The binder covers a surface of a DUF1330 domain-containing protein from Roseobacteraceae that is formed by a helical stretch, a nearby strand and the proline-rich tail of the chain shown. Nonpolar and charged side chains lie close together across it. The binder itself is a helical minibinder of 86 residues. All structures here are computed, and every effect on binding is a prediction drawn from them, not a measurement.

Target sequence: MVFRVTVHLWQTPGAARAFRQFEDQAMEIMRGYGAEITVEVPEGAEVPDEIHHLTFPSPAEFTAYRLDHRLQDLAPLREQGVQKTALFWPDGPPEA

Starting binder sequence: QLILDIIKILKPFIGKGDAALQAKKAKKDIDKEFGGVLSLYEILMLYDYFEYIYQQNKGDKDKALAELEKNPEKLEKIVEKARKKQ

Backbone model:
């Protein structure tokens, strides 16, 4: 069963390069787990900087992506570039 | 109940983003208090459920924790399912 997640992302003010570098590398890793990714760039005040719609082949691939040490190695870059995220689960949170 | 004590340890890590990093930090605290009773995978599954309830409560950690404490059986089922998948 495919697993869908929507991520709202806010860039740290002034950290566009770090934000882009983190997101591009994170997306490369998640594609290695079979993810399909659609990116929205909403306009307006009080909206996220980007919205990512992710579809993984199953919850297992999503969980494996999140535990991948390459993603964990990106934590300093994420801390620099990403102010906050919010996850939305159209199908509910991942179940084991 | 042990599961409720574990959820209380998770609370300060909720809402910070980077769930895998936060679960890893939480596991360090859980292990210190209770030993290796849960794997990182099991803790991540609890973390995700807490995040979900946190969002349903509009980012109010106290309300989210109170809601989780009303149904410890759900929390234990999450761990049980995670154990079967490992």
């Amino acid at each position: 069963m495919v697993f869908r997640v929507t991520v709202h992302l806010w860039q740290t003010p002034g950290a566009a390069r770090a934000f882009r570098q983190f997101e591009d590398q994170a997306m490369e890793i998640m594609r290695g787990y079979g993810a399909e990714i659609t990116v929205e760039v909403p306009e307006g005040a009080e909206v996220p900087d980007e919205i990512h719609h992710l579809t993984f082949p199953s919850p297992a691939e999503f969980t494996a992506y999140r535990l991948d040490h390459r993603l964990q190695d990106l934590a300093p870059l994420r801390e620099q570039g990403v102010q906050k995220t919010a996850l939305f689960w159209p199908d509910g949170p991942p179940e084991a | 109940q042990l599961i409720l004590d574990i959820i209380k340890i998770l609370k300060p890590f909720i809402g910070k983003g980077d769930a895998a990093l936060q679960a890893k930090k939480a596991k360090k605290d859980i292990d210190k208090e209770f030993g290796g009773v849960l794997s990182l995978y099991e803790i991540l599954m609890l973390y995700d459920y807490f995040e979900y309830i946190y969002q349903q409560n509009k980012g109010d950690k106290d309300k989210a924790l109170a809601e989780l404490e009303k149904n410890p059986e759900k929390l234990e089922k999450i761990v049980e399912k995670a154990r079967k998948k490992q």

In the starting model, the binder's third helix makes most of the contacts. Its L40 and L44 lie against target L67, Y41 against T63, and M45 against A96. Further along, binder D48 forms a salt bridge with target R66, Y52 rests on target W89 and P93, and Q55 hydrogen-bonds to the backbone of target L87. Outside this helix, binder D18, K24, K81 and K85 reach target R78, Q72, E95 and A96, respectively. This design is the initial running best. Mutation positions always refer to the binder.

The first mutant, Y to R at position 52, is predicted to be deleterious. Tyrosine on the third helix lays its ring against target W89 and P93, whereas with arginine the binder cannot be placed on the target with confidence. Tryptophan and proline both make good partners for an aromatic face, and a flexible, charged side chain is probably a poor substitute. The starting design remains the running best.

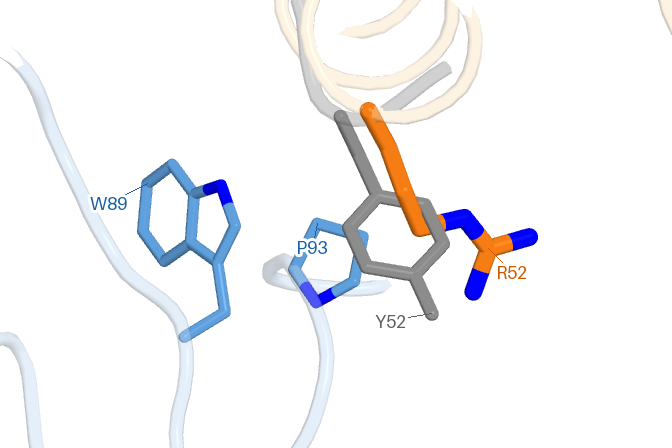
Y to R at position 52 beside target W89 and P93, with the old side chain in gray, the new one in orange and target residues in blue. Only one of the repeated predictions is pictured each time, with dashes for its possible hydrogen bonds; a bond that most other predictions lack is treated as absent in the text.

Y to W at position 52 is predicted to be neutral. The indole meets target W89 and P93 just as the tyrosine ring does. Together with the arginine result, this suggests that the site wants an aromatic surface and accepts either ring size. The running best keeps Y52.

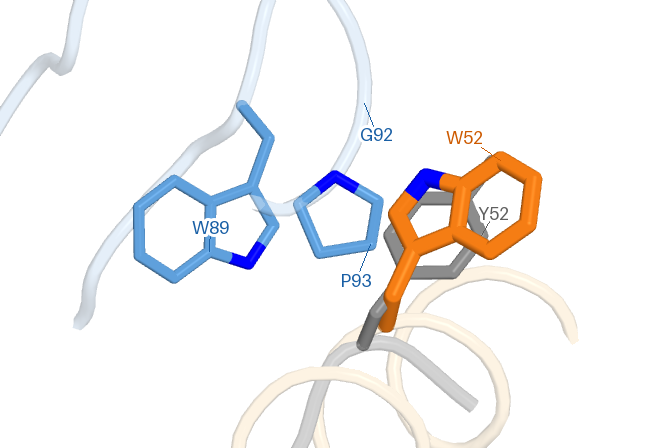
Y to W at position 52, shown with target W89, G92 and P93.

With A to L at position 20, on the second helix, the modelled interface is about as good as before. Alanine only grazes target R66, L67 and Q72, while leucine makes real contact with L67 and Q72, and binder D18 gains a backbone hydrogen bond to target T85. However, binder L40 and L44 both lose their hold on L67. The longer side chain may simply trade existing contacts for new ones, and it is not kept.

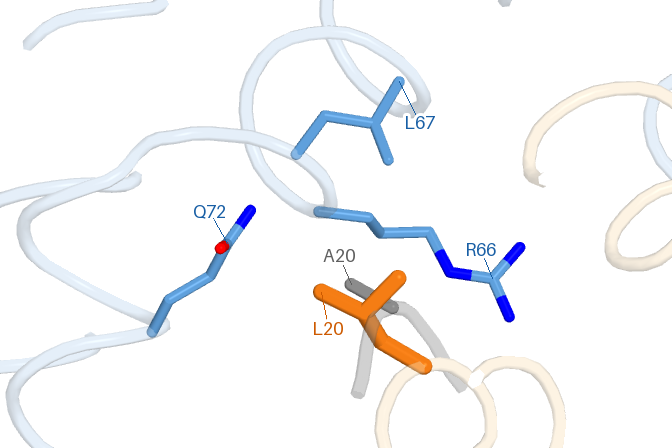
A to L at position 20, shown with target R66, L67 and Q72.

K to D at position 81 is predicted to be harmless. The lysine, on the fifth helix, forms a salt bridge with target E95. Aspartate gives this up and only brushes target A96. Since even a reversal of charge is tolerated, this particular ion pair seems to contribute little, as is common for flexible pairs exposed to water. K81 stays.

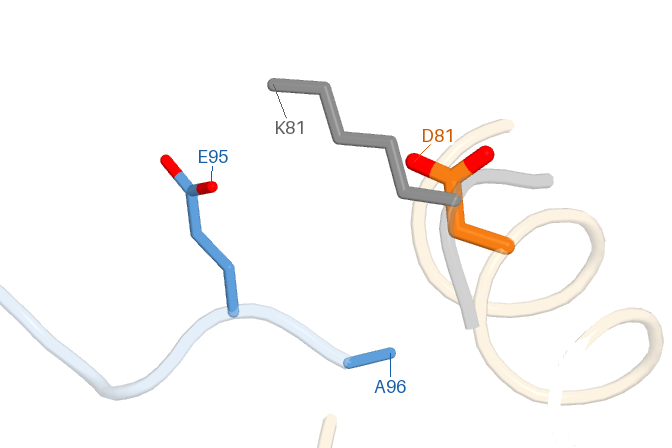
K to D at position 81, shown with target E95 and A96.

The calculation disfavors L to K at position 44. Leucine on the third helix makes a hydrophobic contact with target L67, and the lysine mutant has no reliable modelled arrangement on the target. A likely reason is that it brings a positive charge into a nonpolar contact, close to the positive target R66. The mutation is dropped.

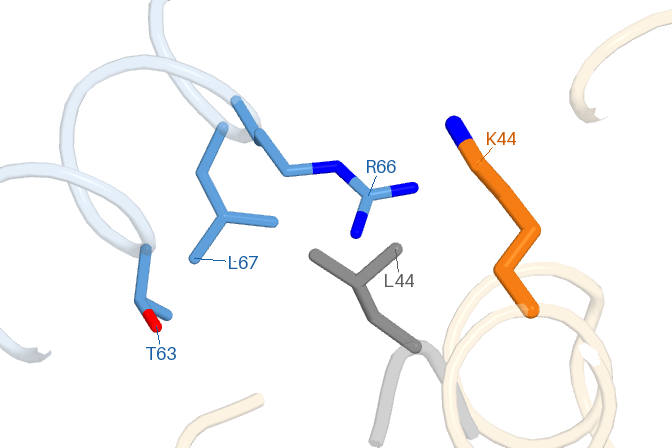
L to K at position 44, shown with target T63, R66 and L67.

L to S at position 44 is also predicted to be harmful. Again the leucine contact with target L67 gives way to a complex too uncertain to interpret. Serine is small and uncharged, so charge cannot be the whole explanation at this position. Both substitutions remove a branched hydrophobic side chain, which is plausibly what matters. The running best is still the starting design.

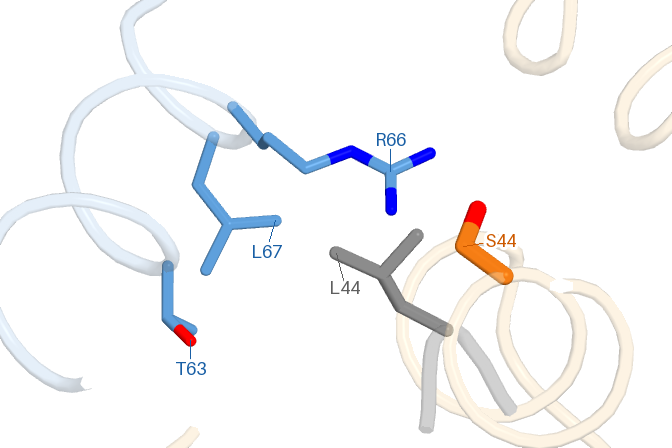
L to S at position 44, shown with target T63, R66 and L67.

A to V at position 20 is predicted to strengthen binding. Where alanine hardly reaches the target, valine sits against R66 and L67. Binder L40 loses its contact with L67, but L44 keeps its own, which it does not with leucine at position 20. A compact, branched side chain appears to fill the space without displacing the important L44. This mutant becomes the running best.

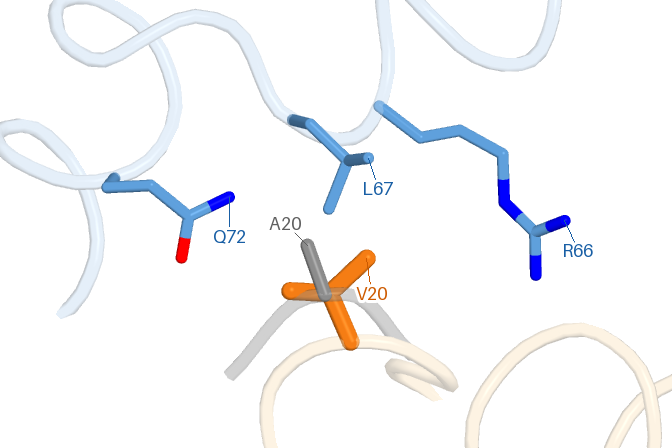
A to V at position 20, shown with target R66, L67 and Q72.

D to L at position 48 is predicted to be strongly deleterious. The aspartate, in the middle of the third helix, pairs with target R66 and also touches W89 and P94, linking the target's helical stretch to its tail. With leucine, no trustworthy binding geometry emerges. Leucine could offer nonpolar contact but cannot answer the arginine's charge, so the salt bridge is probably central to this interface. D48 is retained.

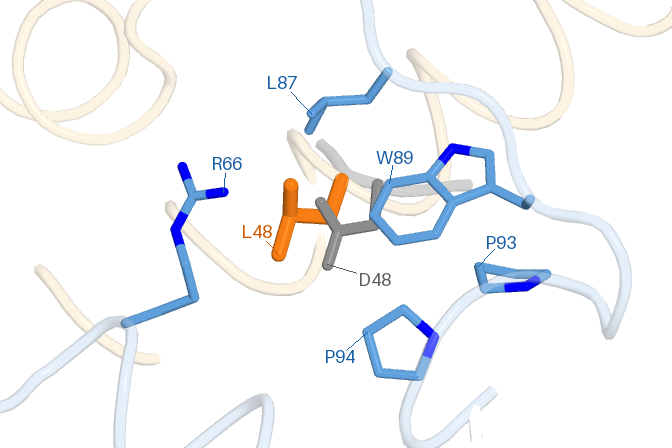
D to L at position 48, shown with target R66, L87, W89, P93 and P94.

The modelled interface deteriorates with D to M at position 18. In the running best, this loop aspartate lies against target R78, forms a salt bridge with it and makes a backbone hydrogen bond to target T85. Methionine still touches R78 but makes neither polar interaction, and binder L44 loses contact with target R66. Touching the arginine appears to be worth less than pairing with its charge. The running best keeps D18.

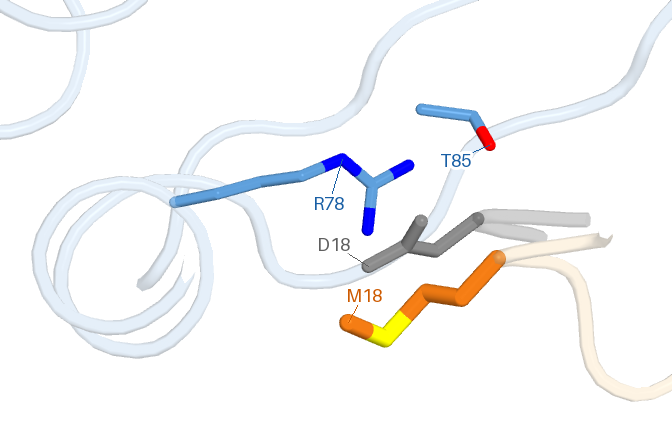
D to M at position 18, shown with target R78 and T85.

E to R at position 51 is predicted to weaken binding. Glutamate on the third helix has only a glancing contact with target W89, whereas arginine reaches target L87. The contacts do not explain the result, which shows that an added contact need not be a benefit. E51 stays.

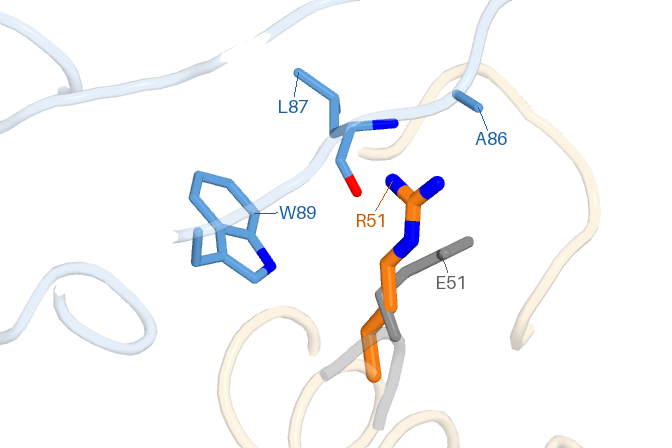
E to R at position 51, shown with target A86, L87 and W89.

The next mutant combines Y to K at position 41 with Y to W at position 52, and the pair is favored by the calculation. Binder Y41 touches target T63 and A96. Lysine keeps T63, adds L67 and hydrogen-bonds to the backbone of A96, a pattern that suits a long nonpolar stem with a polar tip. W52 covers target W89, G92 and P93, as Y52 does in the running best. Elsewhere, binder L40 regains target L67 and binder M45 gains target P94.

The earlier neutral result for W52 points toward K41, but it comes from a design without V20, and K41 is never tested alone. The credit therefore belongs to the pair, and both mutations enter the running best.

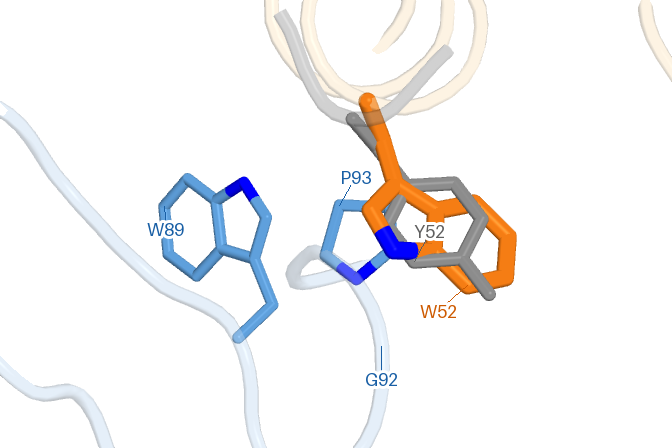
Y to W at position 52, one part of the double mutant, shown with target W89, G92 and P93.

L to M at position 44 is disfavored by the calculation. Methionine touches target R66 and L67 just as leucine does, so the contacts alone do not account for the difference. With lysine and serine also disfavored here, a reasonable inference is that the site needs leucine's branched shape as well as its nonpolar character. L44 remains.

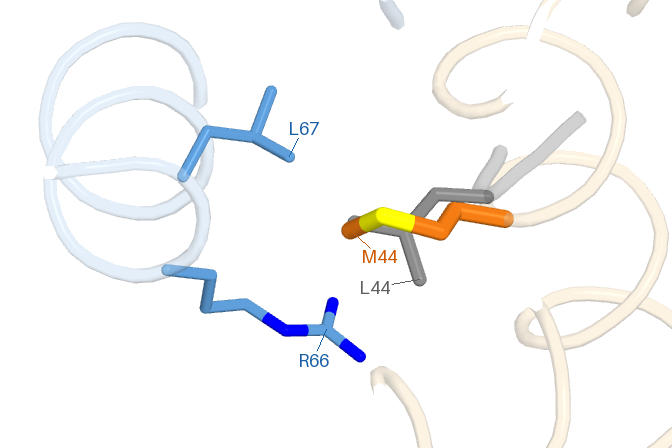
L to M at position 44, shown with target R66 and L67.

With M to L at position 45, the modelled interface improves. Methionine on the third helix spreads across target T63, P94, E95 and A96. Leucine keeps the tail residues but leaves T63, and binder K85 loses its contact with target A96. Lost contacts do not explain a gain, though the less flexible leucine may fit the tail more snugly. L45 is carried into the running best.

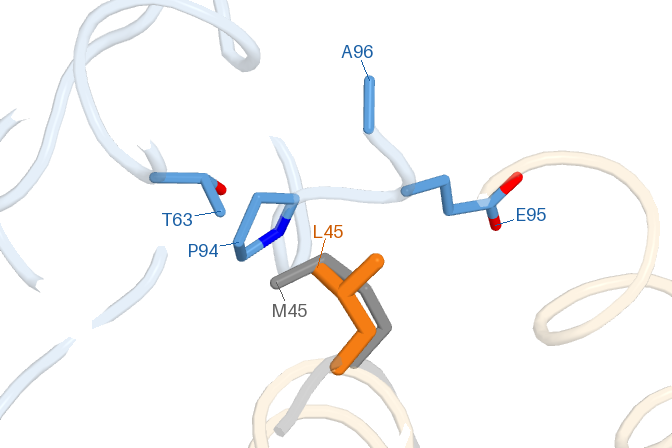
M to L at position 45, shown with target T63, P94, E95 and A96.

V to A at position 20, a return to the starting residue, is predicted to weaken binding greatly. Valine rests against target R66, and alanine is almost out of reach of it. Because R66 is also the partner of binder D48, valine may help hold the arginine in place for that salt bridge. The reversion shows that the calculation still depends on valine after the intervening mutations, and V20 stays.

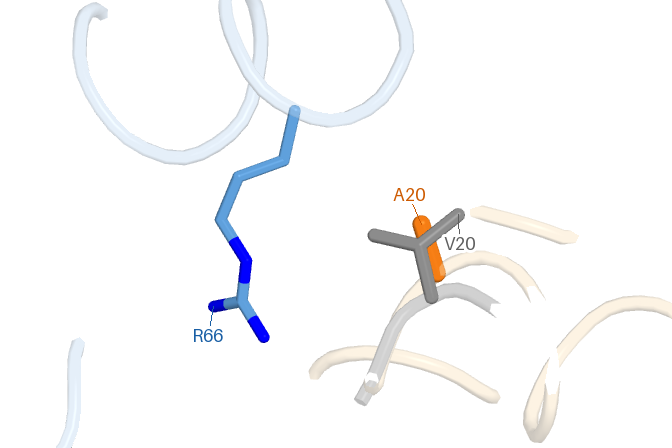
V to A at position 20, shown with target R66.

L to I at position 10 is predicted to be neutral. Neither side chain makes a lasting contact with the target from this position on the first helix. The exchange preserves size and hydrophobicity, so it probably leaves the binder's own fold much as it is. The running best is unchanged.

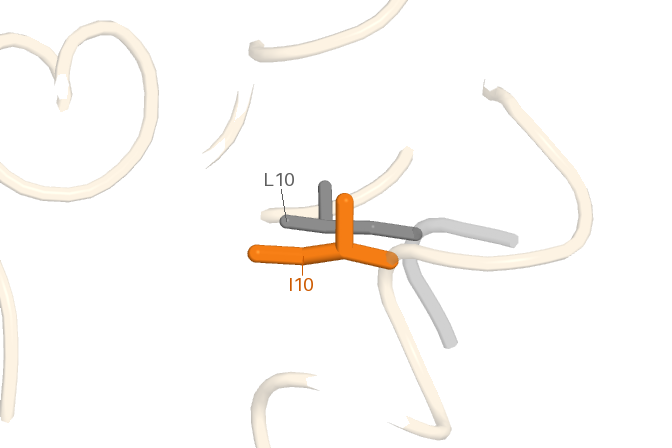
L to I at position 10, with no target residue close enough to be drawn.

For Q to S at position 1, the calculation shows no preference. This is the binder's N-terminal residue, and neither glutamine nor serine engages the target consistently. Swapping polar side chains at a free chain end would be expected to matter little. Q1 is kept.

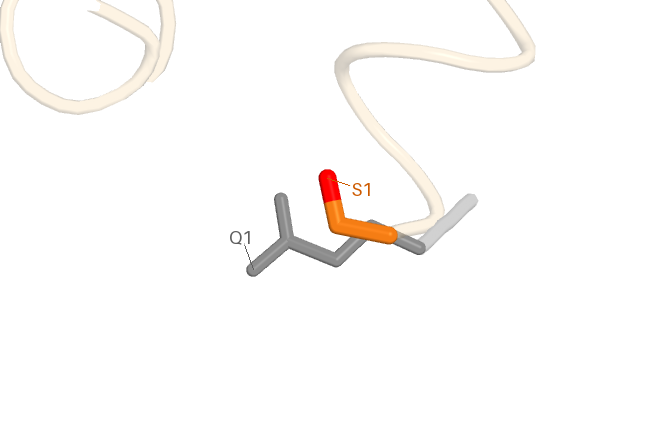
Q to S at position 1, with no target residue in range.

K to R at position 8 is predicted to be harmless. Both residues keep a positive charge on the first helix, and neither finds a stable partner on the target. The mutation is not carried forward.

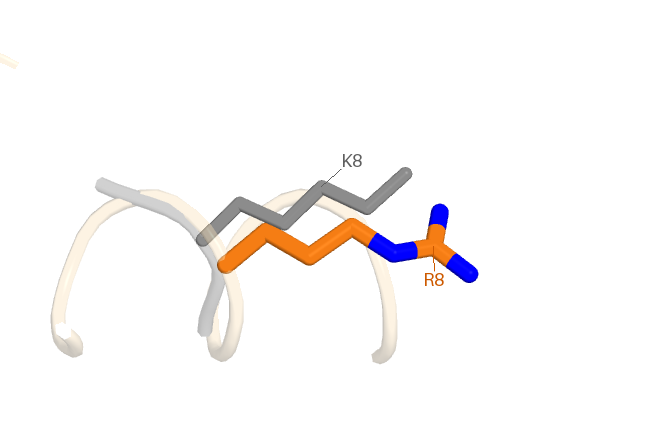
K to R at position 8, with no target residue nearby to show.

Y to R at position 49 is predicted to be beneficial. Tyrosine on the third helix touches target P93. Arginine preserves that contact and adds a salt bridge to target E95. Binder I78 also comes against E95, while binder K81 loses its bridge to it, an interaction that already looks dispensable from the aspartate mutant. The same substitution is deleterious at position 52, and the difference may be that here the arginine has an acidic partner within reach. This mutant becomes the running best.

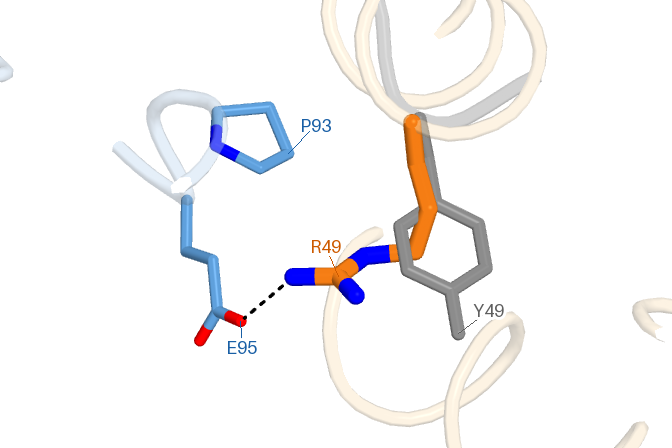
Y to R at position 49, shown with target P93 and E95.

I to T at position 43 leaves the modelled interface about where it was. Although the position is on the third helix, neither residue is in sustained contact with the target. That probably explains why a polar side chain is tolerated here but not at neighboring position 44. The running best keeps I43.

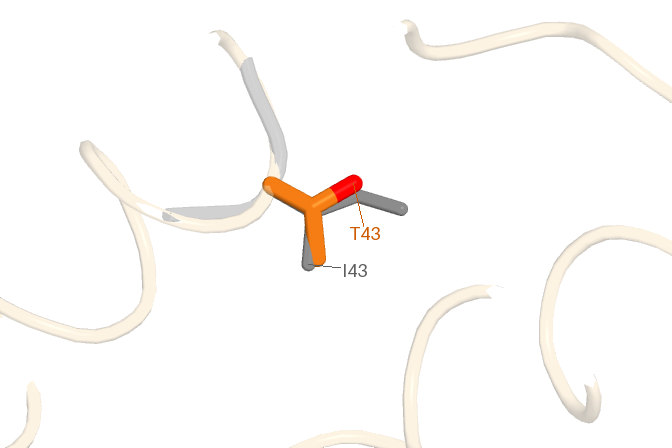
I to T at position 43, with no target residue close enough to appear.

The best design overall carries A to V at position 20, Y to K at position 41, M to L at position 45, Y to R at position 49 and Y to W at position 52. It is predicted to be far better than the starting design, and its interface is modelled with confidence. In this model, binder K74 also forms a salt bridge with target E95, and binder K41 lies against target T63 and L67 without its earlier hydrogen bond to A96.

Final binder sequence: QLILDIIKILKPFIGKGDAVLQAKKAKKDIDKEFGGVLSLKEILLLYDRFEWIYQQNKGDKDKALAELEKNPEKLEKIVEKARKKQ

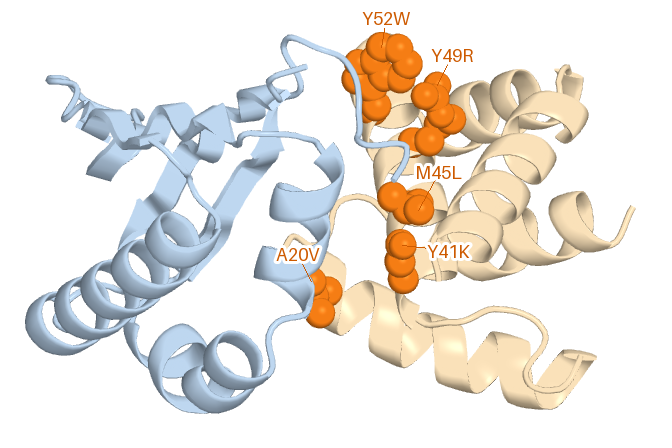
The whole final complex, with the target in pale blue, the binder in pale orange and the side chains that differ from the start as orange spheres.

Against this target, the predictions favor a binder whose third helix spans the helical patch and the tail, with well-placed charges beside closely fitted nonpolar side chains. Target R66 and L67 are best served by aspartate at binder position 48, leucine at 44 and valine at 20. Target R78 calls for an acidic partner at 18. Along the tail, the calculation favors an aromatic ring at 52 against W89 and P93, leucine at 45 against P94 through A96, and arginine at 49 to pair with E95. Lysine at 41 is favored in combination with tryptophan at 52. Binder K24 and Q55 keep their hydrogen bonds to target Q72 and L87, though their importance is untested.

The predictions argue against replacing either interface aspartate with a nonpolar residue, shrinking position 20 to alanine, exchanging L44 even for methionine, and placing arginine at 51 or 52. The substitutions tried at positions 1, 8, 10, 43 and 81 make little computed difference. What the calculation rewards is a side chain whose shape and charge match its particular partner on the target, more than added bulk or extra contacts.